The starting design is a nanobody modelled against a lipocalin from ticks of the subfamily Rhipicephalinae. The effects described here come from a structural model, so both the contacts and the outcomes are unverified predictions.

Target: MLPKVAFKVLLYVGCFTVLKGNCLSCGRRAYSIKKFFSTTEPIWTYTTSGRTNIRCLVDQVNVMEKSSVIFTRSCYNRQYKVARIFHGTFDHFRKKHMDVKPEGRGIKFQEDLLYISEDNSCAVILVTTKVCAKRLTYDLRIRNSHIKHRPHPKCVHEYEKYERYGKVLYDPSCQNILARKGMARLYEPENSRCQNRTN

Starting nanobody: QVQLVESGGGLVQPGGSLRLSCAASGSTGLILAMGWYRQAPGEQRESVASMLINGLTAYADSVKGRFTISRDNAKNTVALQMNSLKPEDTAVYYCHAFVSRPGGVRDYWGQGTQVTVSS

Predicted starting complex, target first:
């Protein structure tokens, strides 16, 4: 004689599995972090859940390869420009996943796509670092062609599932960071990694 | 395979100048960044100056305004002009290159050249 509770649980799980397994649109439009980075446009981190004094965080793709991307990440830290080159490696099986290595000596981290808009213009990214302690931050990233107006409501809605009080890093004056030449300061890798212990 | 050869280190008095040079050879890939790190005794290796593929130059705070990274006349060569040298600039200076090749991206390091600033 099966317990009534066990029978109800089996039925409930079965219904969920059938409903979830029927997402053909998700399959056709498989989320890929590579698709988001496959652009010549600057990619802004509009909002982050991380505690930071940086502004105007932007990625610019230098080289796109079949299984990797090389990009320059720039920001203003307080009053000075910071820039560094990163190598992102796309996972063959986990298409939402990217392992990131900075140039030279620095902390490796991971980026995982949680959402991408249908036109690939914005994304929600989970950033995972493991320095001193594992840390998670949630970023709302927007391609430059869609940054001049308020963020698209759908992308904001998807971001708010993870973070409701993220810090806005972008304003229109940020466009000035895109100048090809200029001086920057080197961001010191270890100081930023430990989240500086307590911040 | 990329090989980096540094030159130009030495002994100099405070306030003096040195010019370091680094040439990359054997490369069949794309140099994404090239520059200099330094390590003083008992300290961690730190970045000093870098020239990025997009033409941007970057400097550590401690050397900004005194050091200038430039591309030398020769291909795949960078130089570091070091002016107004201070005793705290004493270190082994390592050339660094970040290179994209078929099969992946790698960091390459020179063997280092000693810079000593003392009276």
């Amino acid at each position: 004689m099966l317990p009534k509770v066990a029978f109800k649980v089996l039925l409930y799980v079965g219904c969920f599995t059938v409903l979830k397994g029927n997402c053909l649109s998700c399959g056709r439009r498989a989320y890929s972090i590579k698709k988001f980075f496959s652009t010549t446009e600057p990619i802004w981190t509009y909002t982050t859940s991380g505690r930071t004094n940086i502004r105007c965080l932007v990625d610019q793709v230098n080289v796109m390869e079949k299984s990797s991307v090389i990009f320059t990440r720039s920001c203003y830290n307080r009053q000075y420009k910071v820039a560094r080159i990163f190598h992102g490696t796309f996972d063959h099986f986990r298409k939402k996943h990217m392992d990131v290595k900075p140039e030279g000596r620095g902390i490796k981290f991971q980026e995982d796509l949680l959402y991408i808009s249908e036109d690939n213009s914005c994304a929600v990214i989970l950033v995972t670092t493991k320095v001193c302690a594992k840390r998670l931050t949630y970023d709302l990233r927007i391609r430059n062609s869609h940054i001049k107006h308020r963020p698209h409501p759908k992308c904001v809605h998807e971001y708010e599932k993870y973070e409701r009080y993220g810090k806005v890093l972008y304003d229109p004056s940020c466009q000035n960071i895109l100048a090809r030449k200029g001086m920057a300061r080197l961001y010191e890798p270890e100081n930023s990694r430990c989240q500086n212990r307590t911040n | 395979q990329v090989q980096l050869v540094e030159s130009g280190g030495g002994l100099v008095q405070p306030g003096g100048s040195l010019r370091l040079s680094c040439a990359a050879s054997g490369s069949t890939g794309l140099i994404l960044a090239m520059g200099w790190y330094r390590q003083a005794p008992g300290e961690q290796r730190e970045s000093v100056a870098s020239m990025l593929i997009n033409g941007l130059t970057a400097y550590a705070d401690s050397v900004k305004g005194r050091f200038t990274i430039s591309r030398d006349n020769a291909k795949n060569t960078v130089a570091l002009q070091m002016n107004s040298l201070k005793p705290e600039d004493t270190a082994v200076y390592y050339c660094h290159a970040f290179v994209s090749r078929p099969g992946g991206v790698r960091d390459y390091w020179g063997q280092g050249t000693q810079v000593t600033v003392s009276s």

Residues are numbered sequentially along each chain, not by an antibody scheme. The nanobody's CDR2 runs alongside a target strand, its backbone hydrogen-bonding to target Ala184 and Leu186. Binder Leu32, Leu52, Phe98 and Val105 cover a patch formed by target Ile70, Ile85 and His87, while framework residues Tyr37, Arg45 and Trp109 meet the target loop at Gly104 and Arg105. Salt bridges join binder Asp61 to target Arg185 and binder Asp107 to target Lys101. Each variant is compared with the reference, the best design so far, and replacements always refer to the nanobody.

L56S/F98V is predicted to be strongly deleterious, leaving the model unable to place the nanobody reliably. In the reference, CDR2 Leu56 lies against target Lys81, Gly182 and Ala184, and CDR3 Phe98 against target Ile85, His87 and Glu103. Both replacements remove nonpolar surface, so either could be responsible.

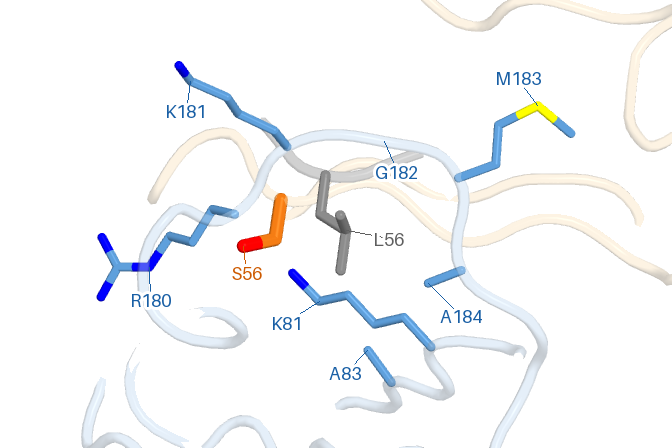
L56S near target Lys81, Gly182 and Ala184, with the old side chain in gray, the new one in orange and target residues in blue. Only one of the repeated predictions is pictured each time, with dashes for its possible hydrogen bonds; some don't hold up in repeat predictions, and the text doesn't count them.

A58L, in CDR2, is predicted to be beneficial. Alanine reaches only target Leu186, whereas leucine also meets Ala83, Ala184 and Arg185. Filling this space apparently outweighs the loss of binder Tyr37's contact with target Arg105 and of a backbone hydrogen bond from binder Tyr59 to target Leu186. This variant becomes the reference.

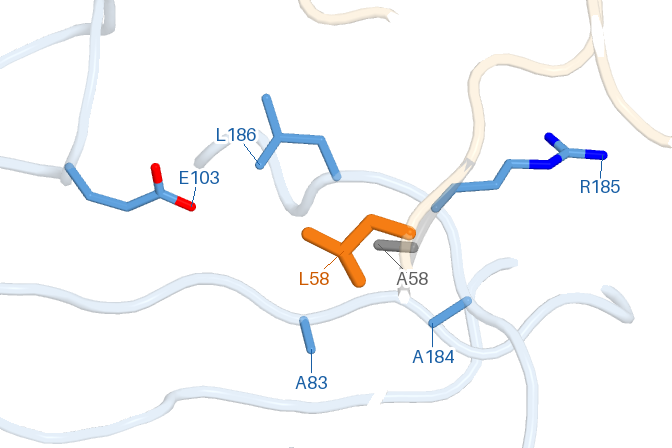
A58L with target Ala83, Ala184, Arg185 and Leu186.

For F98I, the prediction is strongly deleterious. Phe98 rests against target Ile85 and Glu103, but with isoleucine no dependable complex emerges. Since both side chains are hydrophobic, the site probably needs the reach or flat shape of the ring.

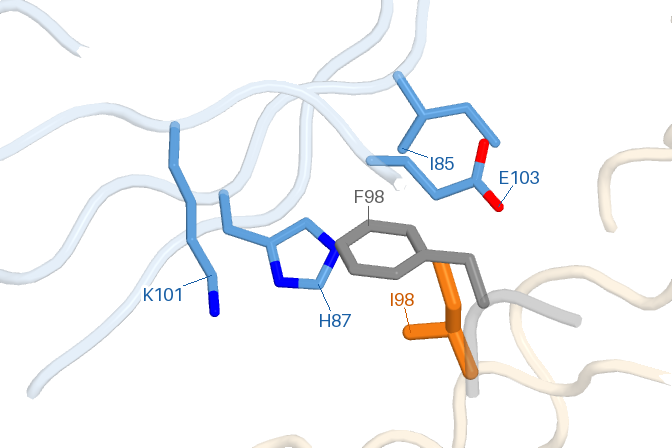
F98I beside target Ile85, His87 and Glu103.

L52F/D107S is predicted to be highly deleterious, and the binding mode becomes uncertain. CDR2 Leu52 touches target Ile85, where a ring may be too bulky. CDR3 Asp107 pairs with target Lys101 and hydrogen-bonds to the backbone of Gly104, and serine cannot keep that salt bridge. The two effects cannot be separated.

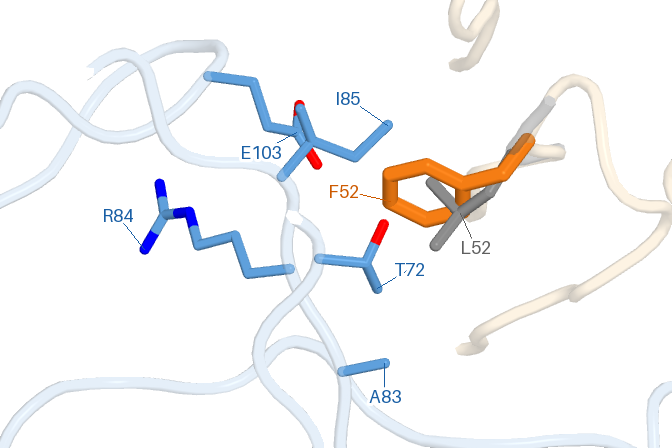
L52F, laid onto the earlier design's pose, near target Ala83, Arg84 and Ile85.

The CDR2 variant N54D/L56D/T57E is predicted to be deleterious. Position 54 remains peripheral, Asp56 trades leucine's packing for a salt bridge to target Lys81 and a hydrogen bond to the Gly182 backbone, and Glu57 adds a backbone bond to Gly182. Binder Tyr37 gains hydrogen bonds too, but binder Leu58 and Val105 lose target Arg185 and His87, respectively. The new polar contacts may not repay the lost packing and the cost of stripping water from charged groups.

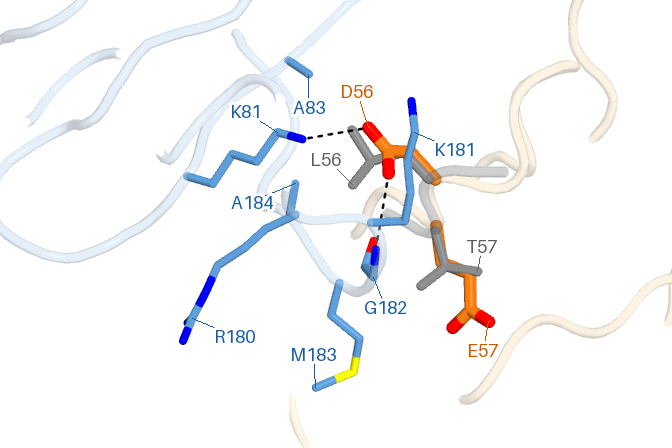
L56D and T57E near target Lys81, Gly182 and Ala184.

D107E is predicted to have a strongly deleterious effect, with no well-defined complex. Glutamate keeps the charge but is one methylene longer. Aspartate's length probably lets it engage target Lys101 and the Gly104 backbone at once.

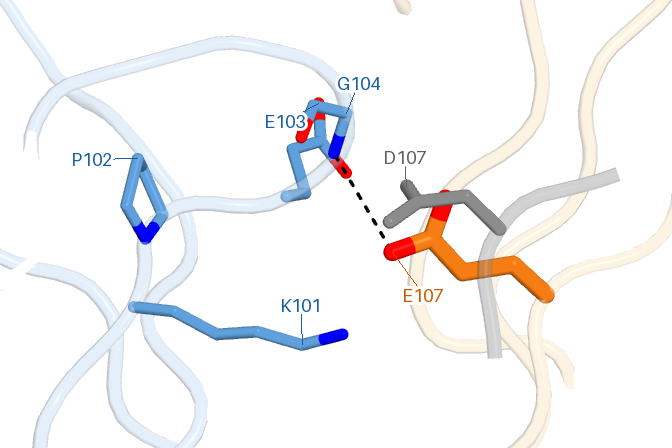
D107E beside the target segment from Lys101 to Gly104.

With T57L/R106K, the predicted effect is beneficial. Position 57 keeps its backbone bond to target Ala184, and neither arginine nor lysine at CDR3 position 106 makes a lasting contact. Elsewhere, binder Leu32 gains contact with target Ile85, and binder Lys64 moves away from the like-charged target Arg185, while binder Val105 and Trp109 lose target Ile70 and Gly104, respectively. The replaced side chains offer no direct explanation, but both are carried into the new reference.

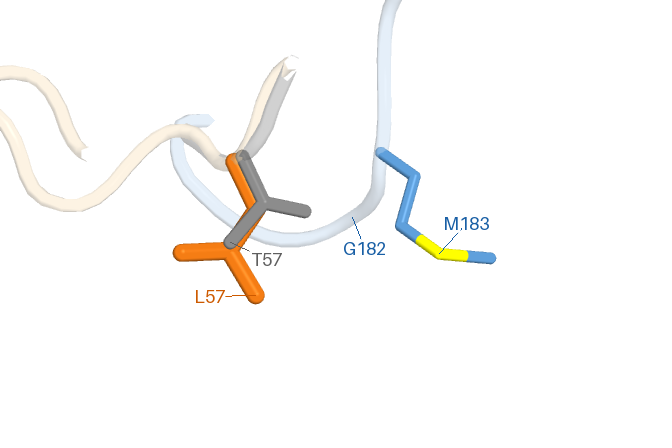
T57L next to target Gly182 and Met183.

G55Y/L57N/Y59F, all in CDR2, is predicted to be strongly deleterious. Gly55 grazes target Arg180, whereas tyrosine finds no stable partner. Asn57 adds a backbone bond to target Gly182, and Phe59 keeps tyrosine's contacts with Met183 and Ala184. These contacts do not explain the drop, though the loop may need glycine's backbone freedom at 55.

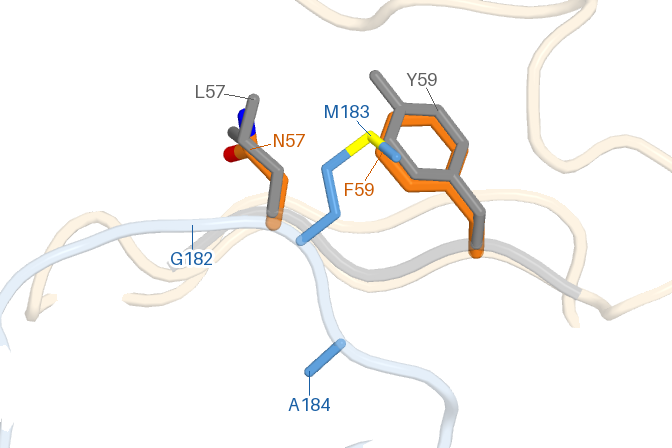
Y59F and L57N along target Gly182, Met183 and Ala184.

The prediction for L32I/A33G/G55A is severely deleterious, and the nanobody finds no convincing position. In the reference, CDR1 Leu32 contacts target Ile70 and Ile85, while Ala33 and Gly55 only brush the target. Isoleucine branches closer to the backbone than leucine, and moving glycines alters loop flexibility, so any of these replacements could contribute.

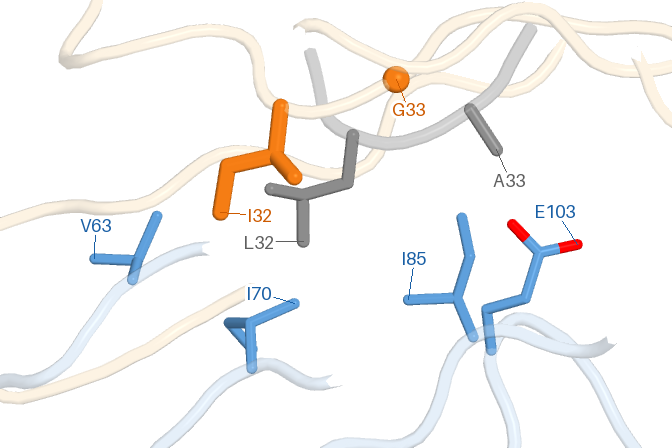
L32I and A33G near target Ile70, Ile85 and Glu103.

L56D/L57E/F98Y is predicted to be deleterious. Asp56 again exchanges packing for a salt bridge with target Lys81, Glu57 adds contact with Gly182, and Tyr98 preserves the ring's contacts with Ile85 and Glu103. However, binder Leu32 loses target Ile85, other packing loosens, and binder Lys64 and Asp107 approach like charges on target Arg185 and Glu103. The acidic pair at 56 and 57 has now appeared in two poorer variants, suggesting that it does not suit this edge despite the nearby lysine.

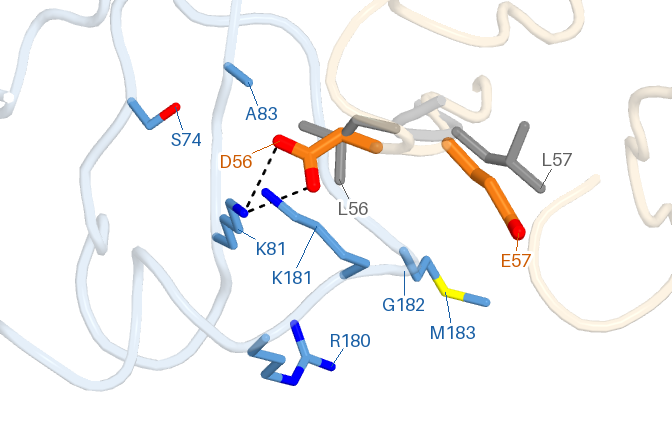
L56D and L57E near target Lys81, Arg180 and Gly182.

At the base of CDR3, H96T is predicted to be strongly deleterious and gives no trustworthy arrangement of the two proteins. His96 lies against target Gly104. A glycine leaves the backbone exposed to a flat ring, and the shorter, branched threonine probably cannot cover it.

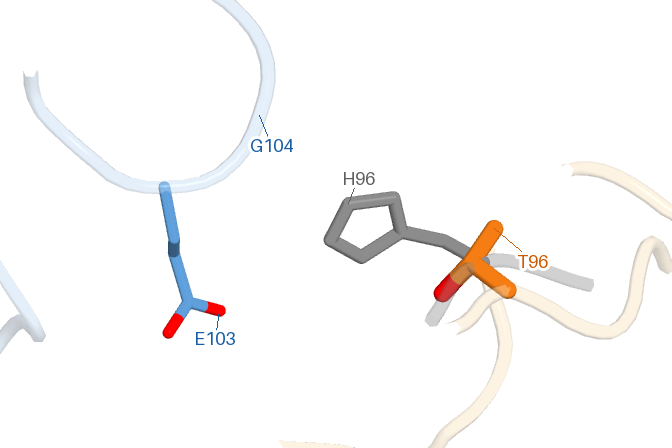
H96T beside target Glu103 and Gly104.

D107E, now made in the reference carrying T57L/R106K, is again predicted to be strongly deleterious. Here Asp107 sits snugly against target Gly104 as well as bonding to its backbone and to Lys101. With glutamate the placement is once more unresolved, which supports a requirement for length as well as charge.

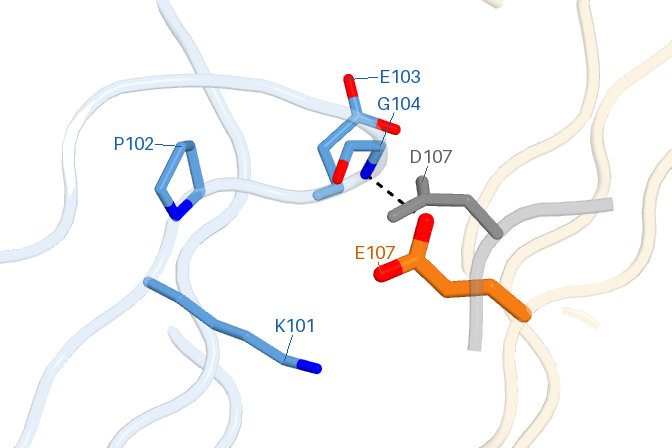
D107E with target Lys101, Pro102, Glu103 and Gly104.

G55N/L57N/D107P is predicted to be highly deleterious, with no reliable binding mode. Proline removes the carboxylate that engages target Lys101 and Gly104, and it constrains the CDR3 backbone. That could suffice, but the asparagines may also disturb CDR2, where Gly55 skims target Arg180 and Leu57 bonds to Ala184 through its backbone.

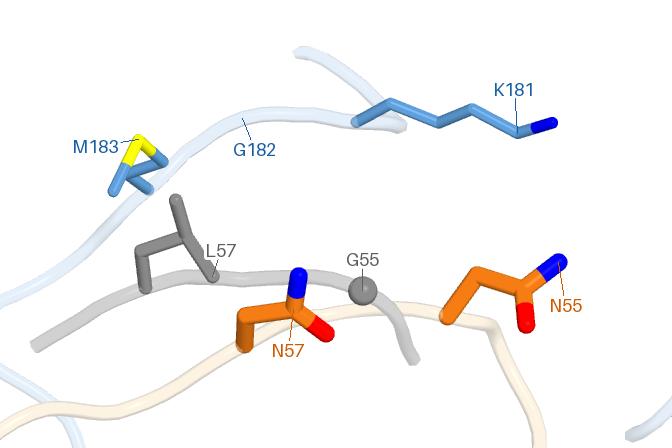
L57N and G55N near target Lys181, Gly182 and Met183.

For Y59S/F98M, the model predicts a strongly deleterious effect and cannot settle on a complex. Serine removes the ring that lies against target Met183, and flexible methionine replaces the ring against Ile85 and Glu103. Either loss could matter, and the result fits the apparent preference for an aromatic residue at 98.

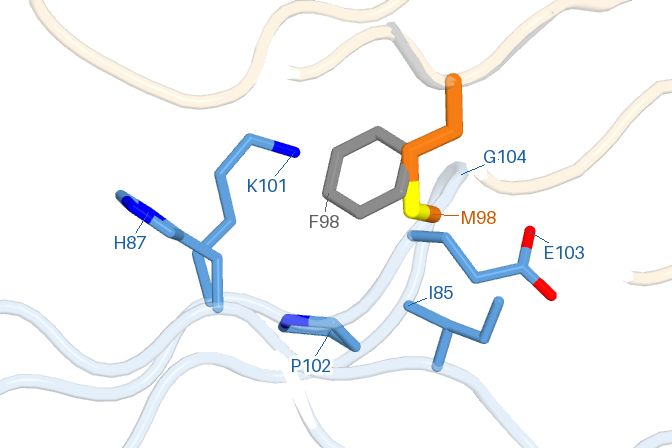
F98M, laid onto the earlier design's pose, near target Ile85, His87 and Glu103.

T28V/A33S/S100Y is predicted to be beneficial. CDR1 position 28 stays out of contact, but Ser33 hydrogen-bonds to target Glu103, which alanine only brushed. In CDR3, Ser100 had only marginal contact in the reference, whereas Tyr100 spreads over target Val63, Glu65 and Ile70 and hydrogen-bonds to Glu65. The backbones of binder Leu57 and Gly103 also gain bonds to target Gly182 and Glu65, respectively. Some packing by binder Leu32, Ile53 and Asp107 is lost, and binder Lys64 returns toward target Arg185. Ser33 and Tyr100 are plausible sources of the gain, though neither is tested alone. The reference takes all three replacements.

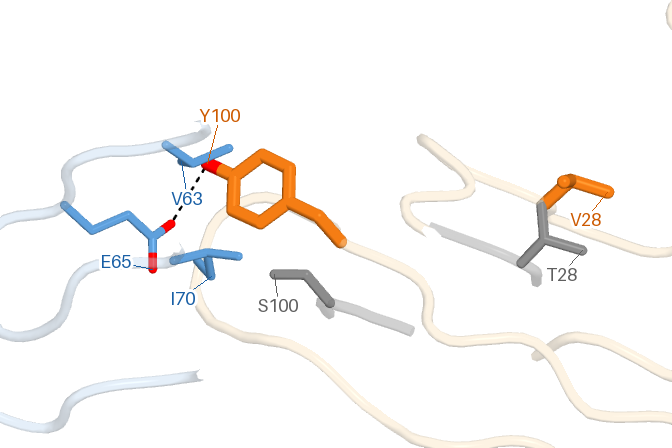
S100Y and T28V, with target Val63, Glu65 and Ile70.

V99I, in CDR3, is predicted to be beneficial and is carried forward. Neither side chain has a persistent target contact, but binder His96 now also meets target Glu103. The effect is presumably indirect, perhaps through better support of the loop.

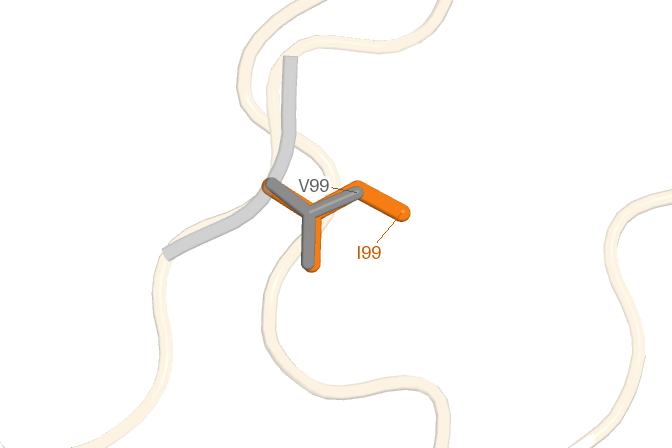
V99I, with no target residue close enough to be drawn.

The predicted effect of L58V/V105A is beneficial. Val58 gives up target Ala83 but keeps Ala184 and Leu186 and regains Arg185. In CDR3, Ala105 keeps target Ile70 and releases His87. Binder Tyr37 gains hydrogen bonds to target Arg84 and the Glu103 backbone, along with contact with Gly104. The smaller side chains may let the framework settle closer, and this variant becomes the reference.

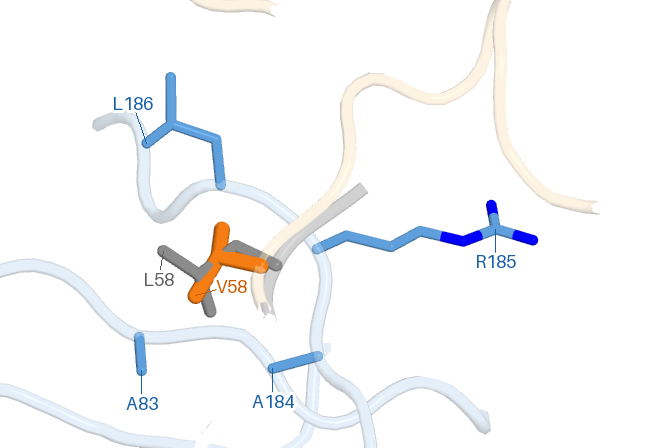
L58V with target Ala83, Ala184, Arg185 and Leu186.

L56K/R101Q is predicted to be strongly deleterious, and the nanobody's position becomes uncertain. In the reference, Leu56 lies against target Lys81 and forms a backbone bond with Arg180, so lysine would bring positive charge to an already basic edge. Glutamine also removes the charge of CDR3 Arg101, which is loosely associated with target Glu65. Both changes could be electrostatically unfavorable.

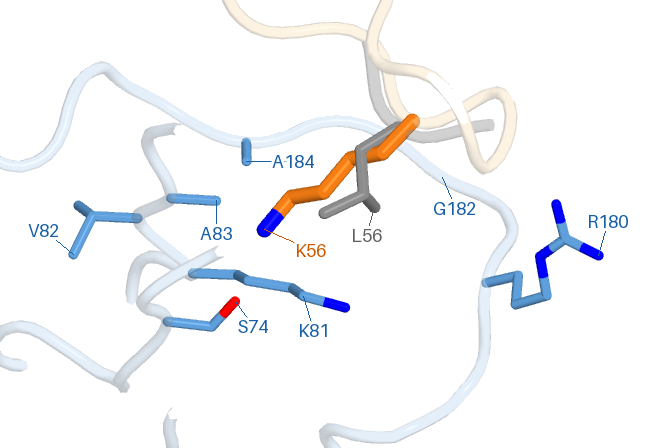
L56K, laid onto the earlier design's pose, near target Lys81, Arg180 and Gly182.

The best design overall carries T28V/A33S/T57L/A58V/V99I/S100Y/V105A/R106K. It is predicted to be a large improvement on the start, and its interface is modelled with confidence.

Final nanobody: QVQLVESGGGLVQPGGSLRLSCAASGSVGLILSMGWYRQAPGEQRESVASMLINGLLVYADSVKGRFTISRDNAKNTVALQMNSLKPEDTAVYYCHAFIYRPGGAKDYWGQGTQVTVSS

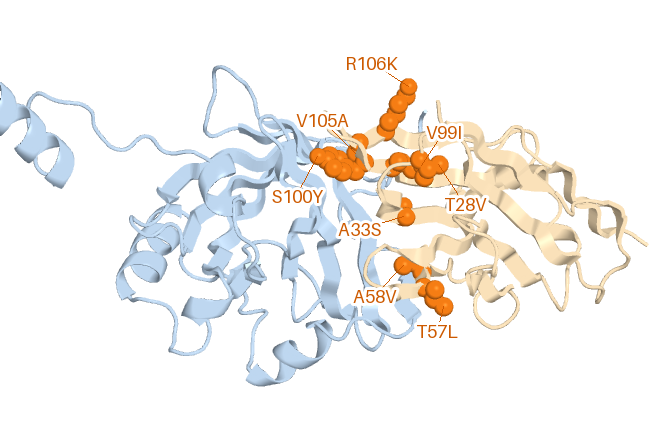
The final complex, with the target in pale blue, the nanobody in pale orange and side chains that differ from the start as orange spheres.

Against this target, the predictions favor keeping a closely fitted CDR3 core: phenylalanine at binder position 98 against target Ile85, histidine at 96 against Gly104, and aspartate at 107 reaching Lys101 and the Gly104 backbone. Isoleucine, threonine and glutamate, respectively, are each strongly disfavored on their own. The best design surrounds this core with Leu32 and Leu52 on the target's isoleucines, Tyr37 and Trp109 against its loop, and Asp61 paired with its Arg185.

Along the target strand from Gly182 to Leu186, the predictions favor backbone pairing with CDR2, supported by a medium-sized aliphatic residue at binder position 58 and with Gly55, Leu56 and Tyr59 retained. Variants that replace Gly55 or put a polar or charged residue at 56 all fare worse, though always in combination with other replacements, and a new salt bridge to target Lys81 does not rescue them.

Further gains are predicted when hydroxyl groups at binder positions 33 and 100 meet target Glu103 and Glu65, with the ring at 100 also covering target Val63 and Ile70. Isoleucine at 99 and, together with Val58, a small residue at 105 are favored as well. Overall, the model prefers added packing and hydrogen bonds around an intact core, and disfavors losing the core's rings or adding charge to CDR2.